# A Minibinder for the FilR1 Middle Domain

A surface made largely of nonpolar side chains and exposed backbone poses a particular chemical problem. A binder has to cover the hydrocarbon closely enough to displace water, while leaving no buried amide or charge without a partner. The site studied here, on a FilR1 middle domain-containing methanogenesis regulatory protein from Methanotrichaceae, was of this kind, with loops rich in isoleucine, proline and aromatic residues flanked by helices and a few acidic groups.

Target sequence: MSASERYDLAEESLKTFTRSKVRTKVLLSLKDGAKSTSDLEKEMGIRNTTILHAIKEMTETNLVTRTDRGYDLTNLGRMQACMLTEMIDFVLVLEDHSSFWLTHDISAIPEFLQTRIGMLNNSEILEGDPADILKTQEFFISELKKATMIRGLSPIIIPGYAEAVATAAINGGEVDLILTKPIIEIVVNDHREILEELLKLDNFRLYSIDGEVTAAFTVTDSLFSLGLFRMDGVYDVGKDLNCLGEAAIEWGNDLFYYYLCKSDKIQSI

Starting minibinder: SRAYEIAEEAADYLRKKRKDPNISYLLFFIMARGKILYKYYAISDGKTLFSGQSTDLDDLERQLEEKGKAL

The two are predicted to dock like this:
């Protein structure tokens, strides 16, 4: 059965699920735990009678149940509330950065992470003035200097990155880097001595990956930073998506692991 | 790499011509369509004087020379 045909089966449920502001807010509020109608009224600023009507409808559809602590979500209600939360975050990330998504190649992000893009909520596009490209790089390099864990993938050479990462590794930070084979060749030719020393460290690991990769990204203990190629196939050095927060770090680590599984460790050069 | 040598030689020329020791090049190596693309920014005091991109080392040297002389 096609996705279009499955929509026909689910259409009325989806419409009912999304059409009521009051039902939606009650569902999301109860995700935090059981609440009385007085608690909900205070939180939402909506009349008690309106809240009671929504609760009655939600009880009839097995989303909400009464407990000794007030109203709480059923298992069905909780699963719907979780999915709705993710959908809200997904929509907001797409809308907040719509120009970025529309003008850049997202194929480097696997589908299972595209569907979880909402984990990058509260992200920011750092865009340098074309006349002041250093502004974009300064934040990124500064965050690397603070990091005690760095995981990165790059199909490009970024000024200052190799030096910051080498310094972090020499100071005992955990570093894992995946580079495409053409970039490995350039790094080996330009930085042979320091790379040989870094490869002796237990806390520095280098990997190669075959094929073309159209993203450059770094995850640290506090930052996820993502750069993408434009649709014309050129890396956009002037724009980085940056996100601070545990969800973004998890998403970035999942992206790193996705590529790590396709890569080969480099033991020596 | 030869690209860094080209960029440093061009920076030395501009530093002398403009009497500005803060001039340098920021150079990105980008893989595009199976080739290395050189994207460059000439900067001074954190400000971009000019920028561009080149598909090979000869083109890079030519562009830096032309734009440097025009500055």
């Amino acid at each position: 059965m096609s996705a279009s045909e499955r929509y026909d089966l689910a259409e009325e449920s989806l419409k009912t699920f999304t059409r009521s502001k009051v039902r939606t807010k009650v569902l999301l509020s109860l995700k935090d735990g059981a609440k009385s109608t007085s608690d909900l009224e205070k939180e939402m600023g909506i009349r008690n009678t309106t809240i009671l009507h929504a609760i009655k409808e939600m009880t009839e559809t097995n989303l909400v149940t009464r407990t000794d602590r007030g109203y709480d979500l059923t298992n069905l209600g909780r699963m719907q509330a979780c999915m709705l939360t993710e959908m809200i975050d997904f929509v907001l990330v797409l809308e907040d950065h719509s120009s970025f998504w529309l003008t850049h190649d997202i194929s480097a992000i696997p589908e299972f992470l595209q569907t979880r893009i909402g984990m990058l909520n509260n992200s920011e596009i750092l865009e340098g003035d074309p006349a002041d490209i250093l502004k974009t790089q300064e934040f990124f390099i500064s965050e690397l200097k603070k990091a005690t864990m760095i995981r990165g993938l790059s199909p490009i050479i970024i000024p200052g990155y190799a030096e910051a990462v080498a310094t972090a590794a020499i100071n005992g930070g955990e570093v894992d880097l995946i580079l495409t084979k053409p970039i490995i060749e350039i790094v080996v030719n330009d930085h042979r001595e320091i790379l040989e020393e870094l490869l002796k460290l237990d806390n520095f690991r280098l990997y190669s990956i075959d094929g073309e990769v159209t993203a450059a990204f770094t995850v640290t203990d506090s930052l996820f930073s993502l750069g993408l190629f434009r649709m014309d196939g050129v890396y956009d050095v002037g724009k980085d998506l940056n996100c601070l927060g545990e969800a973004a770090i998890e998403w970035g680590n999942d992206l790193f692991y996705y590529y790590l599984c396709k890569s080969d460790k480099i033991q020596s050069i | 790499s030869r690209a860094y040598e080209i960029a440093e030689e061009a920076a030395d020329y501009l530093r002398k011509k403009r009497k500005d020791p803060n001039i340098s090049y920021l150079l990105f190596f980008i893989m595009a369509r199976g080739k290395i693309l050189y994207k460059y920014y000439a900067i001074s005091d954190g400000k971009t004087l000019f920028s561009g991109q080149s598909t090979d080392l000869d083109d890079l040297e030519r562009q830096l020379e032309e734009k440097g002389k025009a500055l």

The 71-residue binder presented three β-strands to the site. The first lay along the target loop running from Ile156 to Pro159, the second reached the target's Ile133, Leu134 and Val237, and the third met its Pro130. The binder's N-terminus and first helix approached the target's Asp190. All structures and binding effects described here were computed, and however reasonable they seem, none was measured. Each variant was made from the best design so far, called the current lead, and compared with it.

## The first strand and its surroundings

Phenylalanine in place of the binder's Leu27 reduced predicted binding. The leucine had only grazed the target's Ile157 and Pro159, yet the variant could not be placed on the target with confidence. Such marginal contacts did not explain the loss, although the rigid ring may have disturbed the binder's own packing. The starting design remained the current lead.

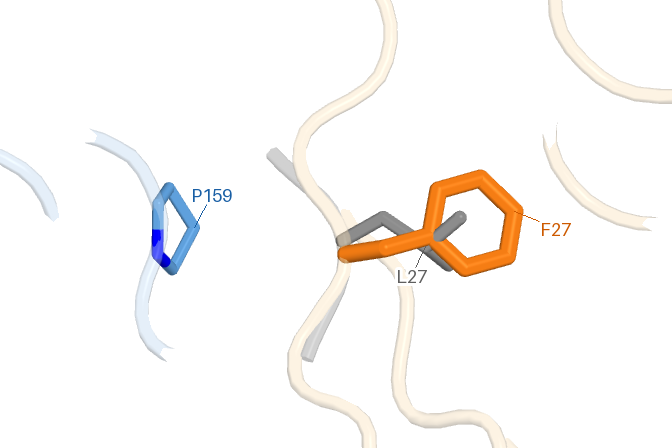
Phenylalanine in place of binder Leu27 near target Pro159, with the old side chain in gray, the new one in orange and target residues in blue. These views use one predicted model apiece and draw its polar contacts as dashes; some don't hold up in repeat predictions, and the text doesn't count them.

A variant with isoleucine in place of Ala32 and glycine in place of Tyr41 ranked far lower and was dropped. Ala32 had scarcely reached the target's Gly233, whereas Tyr41, on the second strand, had rested against its Ile133 and Val237. No reliable binding mode emerged. Glycine removes a side chain altogether and is poorly suited to strands, which made it a plausible cause, but the two changes could not be separated.

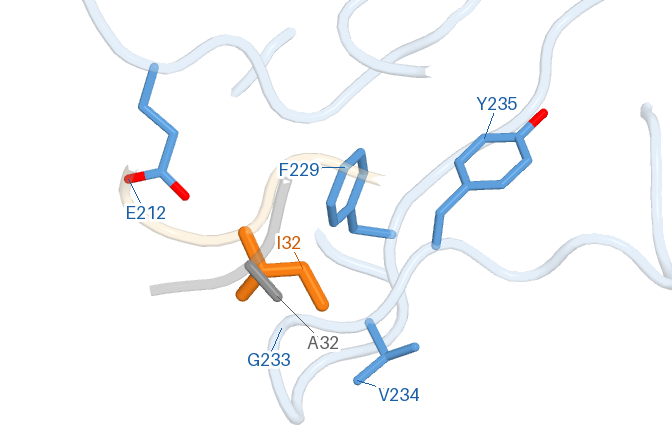
Isoleucine in place of Ala32, with the variant laid onto the earlier design's pose beside target Glu212, Phe229, Gly233, Val234 and Tyr235.

With isoleucine in place of Phe29, predicted binding improved, and this variant became the current lead. Both residues formed a backbone-to-backbone hydrogen bond with the target's Ile157 and lay against its side chain. The differences appeared elsewhere, as the binder's Tyr4, Met31 and Ala32 gained contact with the target's Ile157, Ile183 and Phe229, respectively. Meanwhile binder Arg33 lost a hydrogen bond to the backbone of target Asp232, and binder Ile36 and Leu37 left target Ile186 and Val234. Isoleucine branches at the β-carbon and favors an extended backbone, so it may have seated the strand better.

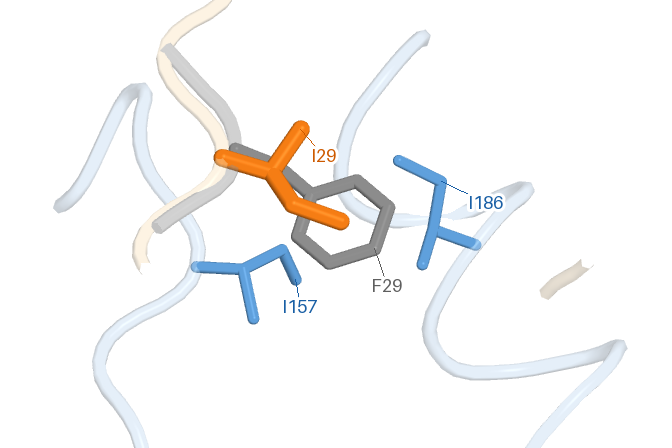
Isoleucine in place of Phe29, shown with target Ile157 and Ile186.

Tyrosine in place of the new Ile29 sharply reduced predicted binding, and isoleucine was kept. The model no longer gave a dependable complex, so the pairing with target Ile157 could not be assessed. Since phenylalanine had been accommodated here, the ring alone was an unlikely cause. The added hydroxyl may have lacked room or a partner near the target's Ile157 and Ile186.

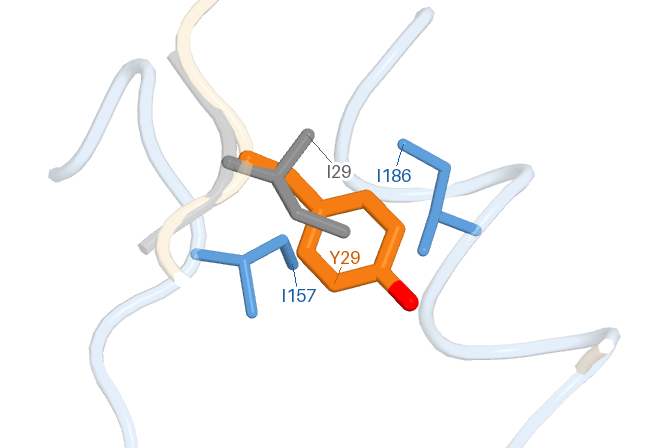
Tyrosine in place of Ile29, shown with target Ile157 and Ile186.

## The sheet face from Pro130 to Val237

On the binder's third strand, leucine in place of Thr48 ranked higher and was carried forward. Threonine had both touched the target's Pro130 and hydrogen bonded to its backbone, and leucine retained only the nonpolar contact. A hydrogen bond that water can equally supply often contributes little, and covering the proline ring with a larger hydrocarbon was presumably worth more.

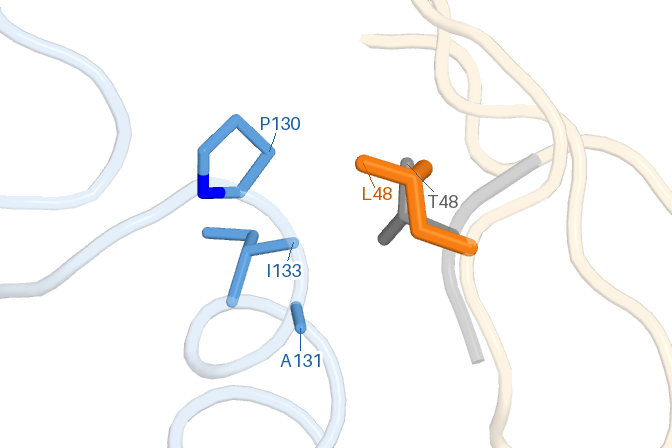
Leucine in place of Thr48, shown with target Pro130, Ala131 and Ile133.

Predicted binding fell steeply with methionine in place of Tyr41, leaving the current lead as it was. In that lead, the tyrosine spanned the target's Pro130, Ile133 and Val237, while the variant had no trustworthy placement. Methionine is nonpolar but narrow and flexible, which suggested that this patch needed the breadth and rigidity of a ring.

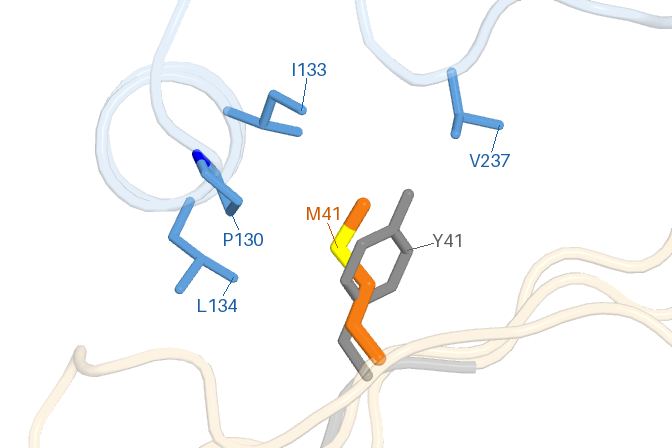
Methionine in place of Tyr41, shown with target Pro130, Ile133, Leu134 and Val237.

Histidine in place of Ile30 ranked far lower and was discarded. From the first strand, the isoleucine had nestled among the target's Ile156, Phe229 and Tyr235, and with histidine the position of the binder became uncertain. The imidazole nitrogens need hydrogen-bonding partners, which this largely nonpolar cluster was probably unable to provide.

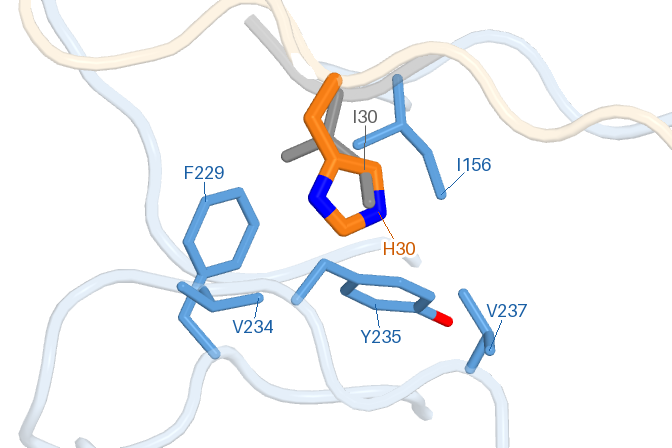
Histidine in place of Ile30, shown with target Ile156, Phe229, Val234, Tyr235 and Val237.

Glutamate in place of Ile43 left predicted binding essentially unchanged, and the change was not adopted. Either side chain leaned on the target's Leu134. In the variant, binder Leu26 and Leu48 also reached that leucine, and Leu26 picked up target Gln137. Position 43 probably lay at the rim, where glutamate could offer its methylene groups while keeping its charge in water.

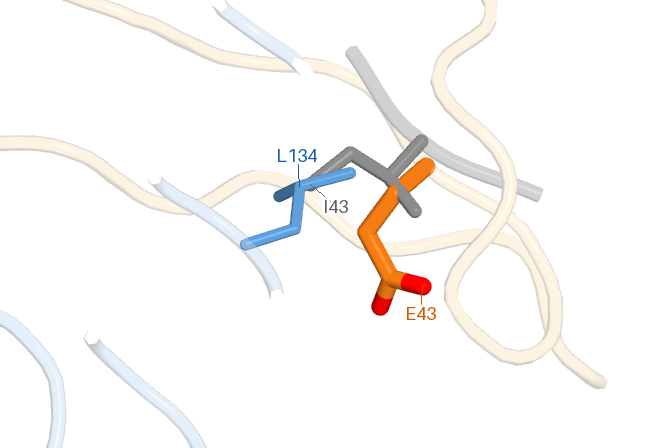
Glutamate in place of Ile43, shown with target Leu134.

## Along the strand from Pro159 toward Phe229

Methionine in place of Leu27 ranked about level with the current lead, which was retained. Like leucine, it only brushed the target's Ile157 and Pro159. Elsewhere, binder Leu26 gained contact with target Gln137, and a salt bridge between binder Arg33 and target Glu212 disappeared. A flexible chain of roughly leucine's size evidently fitted where phenylalanine had not.

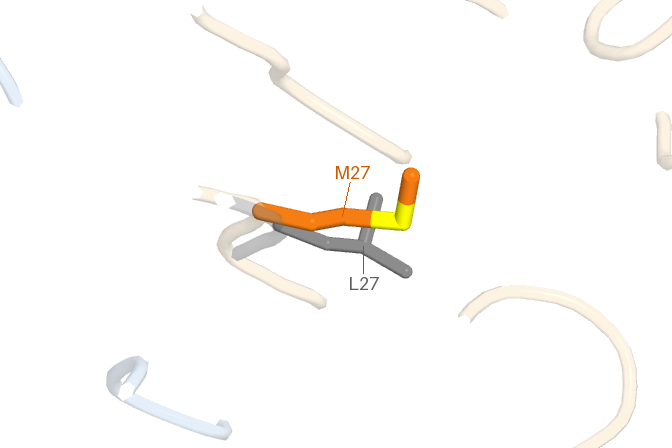
Methionine in place of Leu27, with no target residue close enough to be drawn.

Combining alanine in place of Leu27 with phenylalanine in place of Ile29 greatly reduced predicted binding, and neither change was kept. The slight contacts of Leu27 and the pairing of Ile29 with target Ile157 gave way to a complex too uncertain to interpret. Phenylalanine had already ranked below isoleucine, though it had permitted a defined interface in the starting design. Alanine may have added a cavity within the binder, but its share of the loss was not isolated.

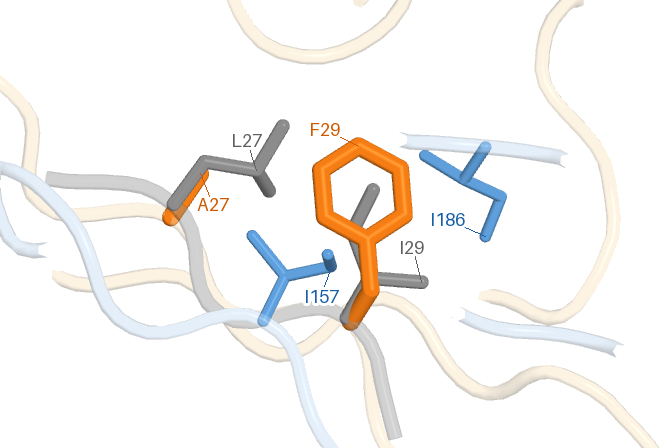
Phenylalanine in place of Ile29 and alanine in place of Leu27, shown with target Ile157 and Ile186.

The variant with leucine in place of Phe28 ranked far below the current lead and was set aside. The phenyl ring had contacted Ile158 and Pro159 on one target loop and Val237 on another. With leucine, no convincing arrangement was found. The smaller side chain, although also nonpolar, was probably unable to bridge the two loops.

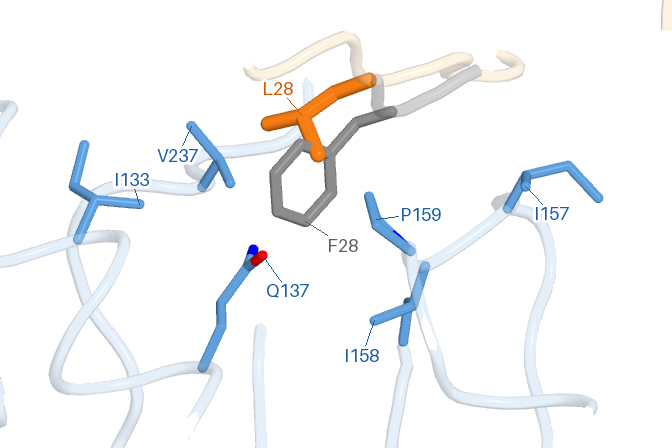
Leucine in place of Phe28, shown with target Ile133, Gln137, Ile157, Ile158, Pro159 and Val237.

Tyrosine in place of Ala32 improved predicted binding and gave a new current lead. Alanine had touched only the target's Phe229, whereas tyrosine extended across Thr214 and Gly233 as well. The neighboring binder Arg33 lost its salt bridge to target Glu212 but lay against that residue instead. The ring apparently covered surface that a methyl group had left open, helped by the absence of a side chain on Gly233.

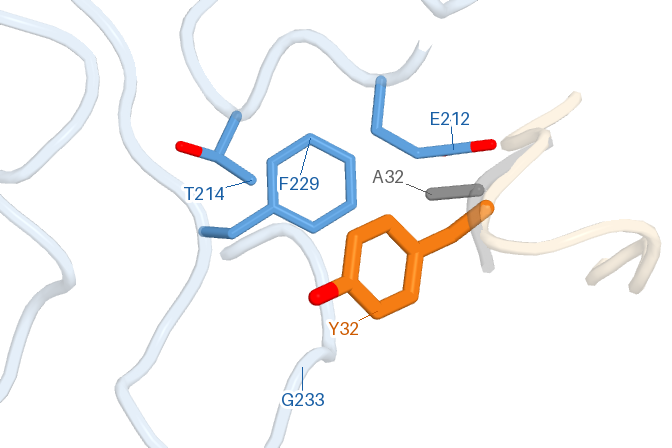
Tyrosine in place of Ala32, shown with target Glu212, Thr214, Phe229 and Gly233.

## The second strand and the flanks of the site

Tyrosine in place of Leu37 made no appreciable difference to predicted binding and was not carried forward. Leucine had hardly met the target's Val234, while tyrosine hydrogen bonded to the backbone of its Gly233 and Tyr235. Binder Ile29 gained contact with target Ile186. Binder Met31 left target Ile183 and Ile186, touching Thr180 and pairing with the backbone of Pro155 instead, and binder Arg33 lost a backbone hydrogen bond to target Glu212. These gains and losses seemed to cancel.

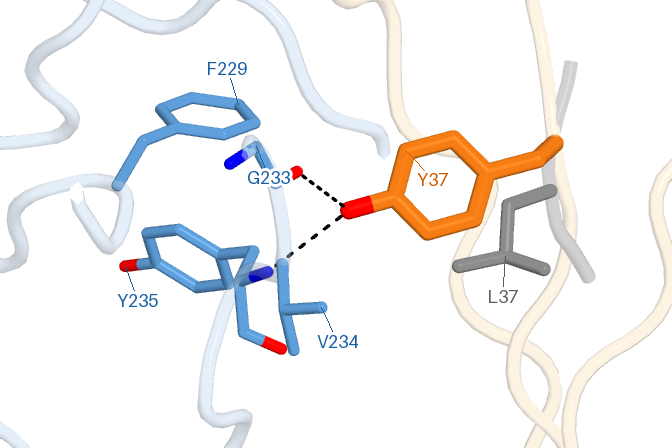
Tyrosine in place of Leu37, shown with target Phe229, Gly233, Val234 and Tyr235.

Lysine in place of Tyr41 ranked far lower, so the tyrosine stayed. Lysine kept the contact with the target's Ile133 but lost that with Val237. Binder Gly46 and Leu48 formed new backbone hydrogen bonds with target Ile133 and Pro130, respectively, and binder Tyr32 reached target Glu212, but these did not compensate. As with methionine, a slender chain seemed a poor substitute for the ring, and this one also brought a charge to a nonpolar patch.

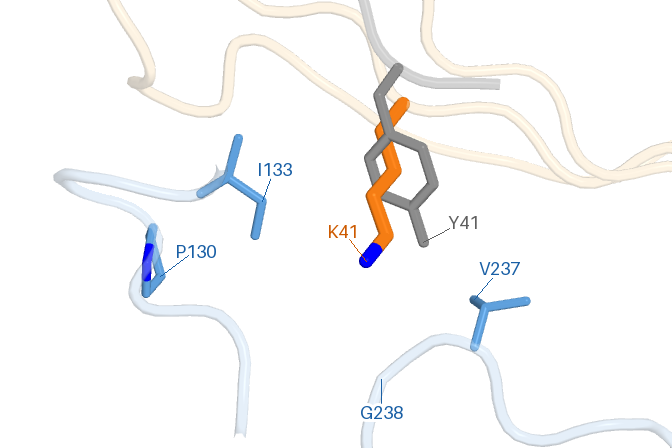
Lysine in place of Tyr41, shown with target Pro130, Ile133, Val237 and Gly238.

Predicted binding was reduced by leucine in place of Ile29, and the current lead stood. Both isomers made the backbone hydrogen bond and side-chain contact with target Ile157, so the contacts did not account for the difference. Isoleucine had now ranked above phenylalanine, tyrosine and leucine, none of which is β-branched, consistent with a preference for its shape and strand propensity.

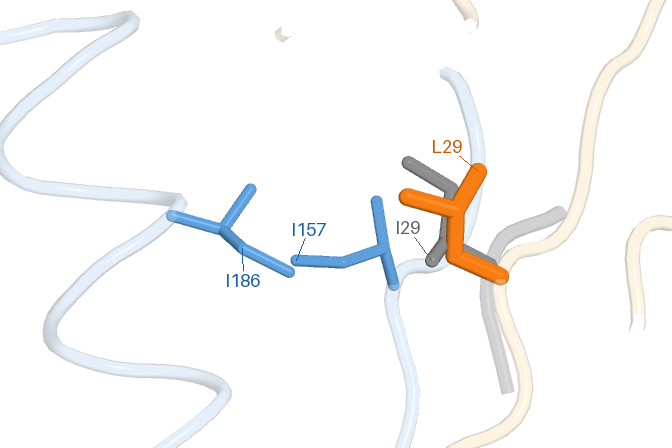
Leucine in place of Ile29, shown with target Ile157 and Ile186.

Glutamate in place of Leu26 ranked lower and was not retained. Leucine had lain against the target's Leu134, Gln137 and Pro159, of which glutamate kept only the proline. Unlike at position 43, the acid gave up packing here, perhaps because its carboxylate turned toward water.

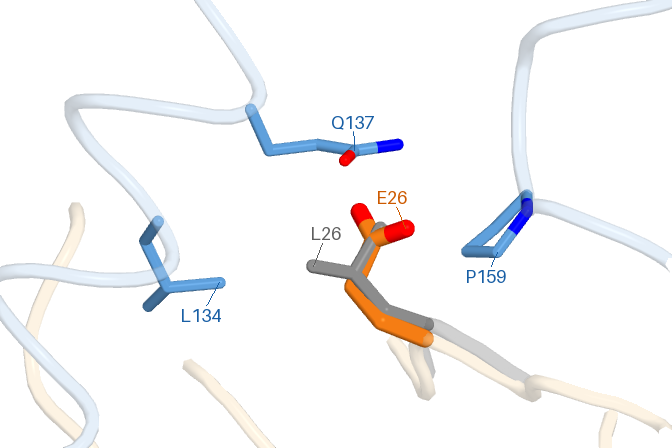
Glutamate in place of Leu26, shown with target Leu134, Gln137 and Pro159.

Arginine in place of Tyr4, together with isoleucine in place of Met31, improved predicted binding, and both changes entered the current lead. Tyr4 had rested on the target's Ile157, whereas arginine lay against its Asp190 and hydrogen bonded to that residue's backbone. Ile31 kept the methionine's contacts with target Pro182 and Ile183 but not with Ile186. In addition, binder Ser1 gained a hydrogen bond to target Asp190, and binder Tyr32 reached target Glu212. A positive charge near the aspartate and another β-branched residue in the strand were both plausible benefits, but neither was tested alone.

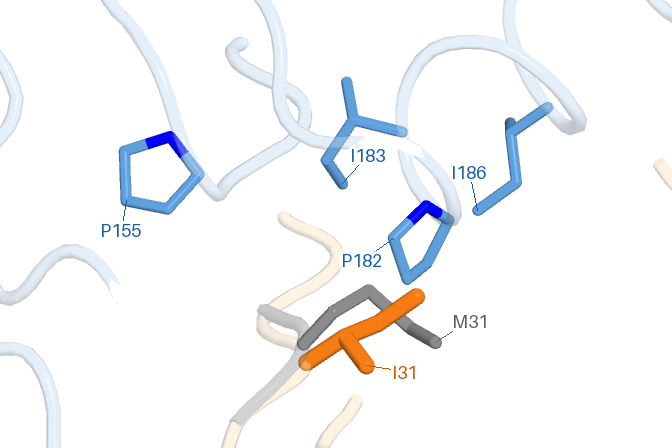
Isoleucine in place of Met31, shown with target Pro155, Pro182, Ile183 and Ile186.

## The resulting interface

That variant was the best overall. It differed from the starting design in carrying Arg4, Ile29, Ile31, Tyr32 and Leu48, ranked far above it, and had a confidently predicted interface.

Final minibinder: SRAREIAEEAADYLRKKRKDPNISYLLFIIIYRGKILYKYYAISDGKLLFSGQSTDLDDLERQLEEKGKAL

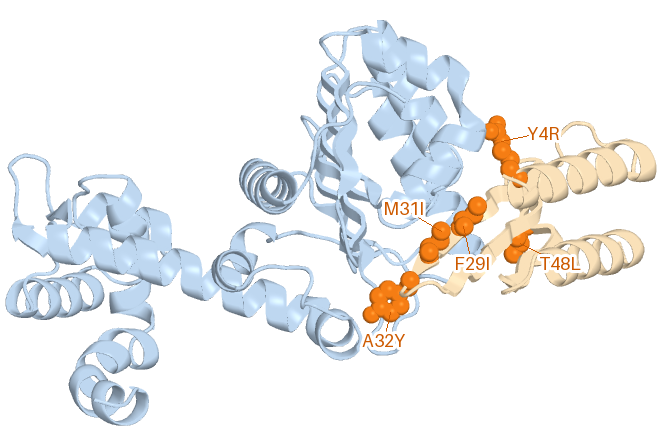
The whole final complex, with the target in pale blue, the binder in pale orange and the side chains that differ from the start as orange spheres.

Taken together, the predictions favored a binder strand paired with the backbone of target Ile157 and surrounded by well-fitted nonpolar side chains. On that strand they favored phenylalanine at position 28 between the target's Pro159 and Val237, isoleucine at 29 against Ile157, isoleucine at 30 among Ile156, Phe229 and Tyr235, and tyrosine at 32 over Thr214, Phe229 and Gly233. Elsewhere on the binder, they favored tyrosine at 41 across the target's Ile133 and Val237, and leucines at 26 and 48 against its Pro159 and Pro130, respectively. Arg4 near target Asp190 and Ile31 against target Pro182 and Ile183 were supported only as a pair.

Binder positions 37 and 43 tolerated quite different chemistry, and position 27 accepted methionine but not phenylalanine. The predictions argued against replacing the rings at 28 and 41 with aliphatic chains, putting aromatic residues or leucine at 29, and introducing polar or charged groups at 26 and 30. They also gave little reason to seek extra hydrogen bonds at the expense of nonpolar packing.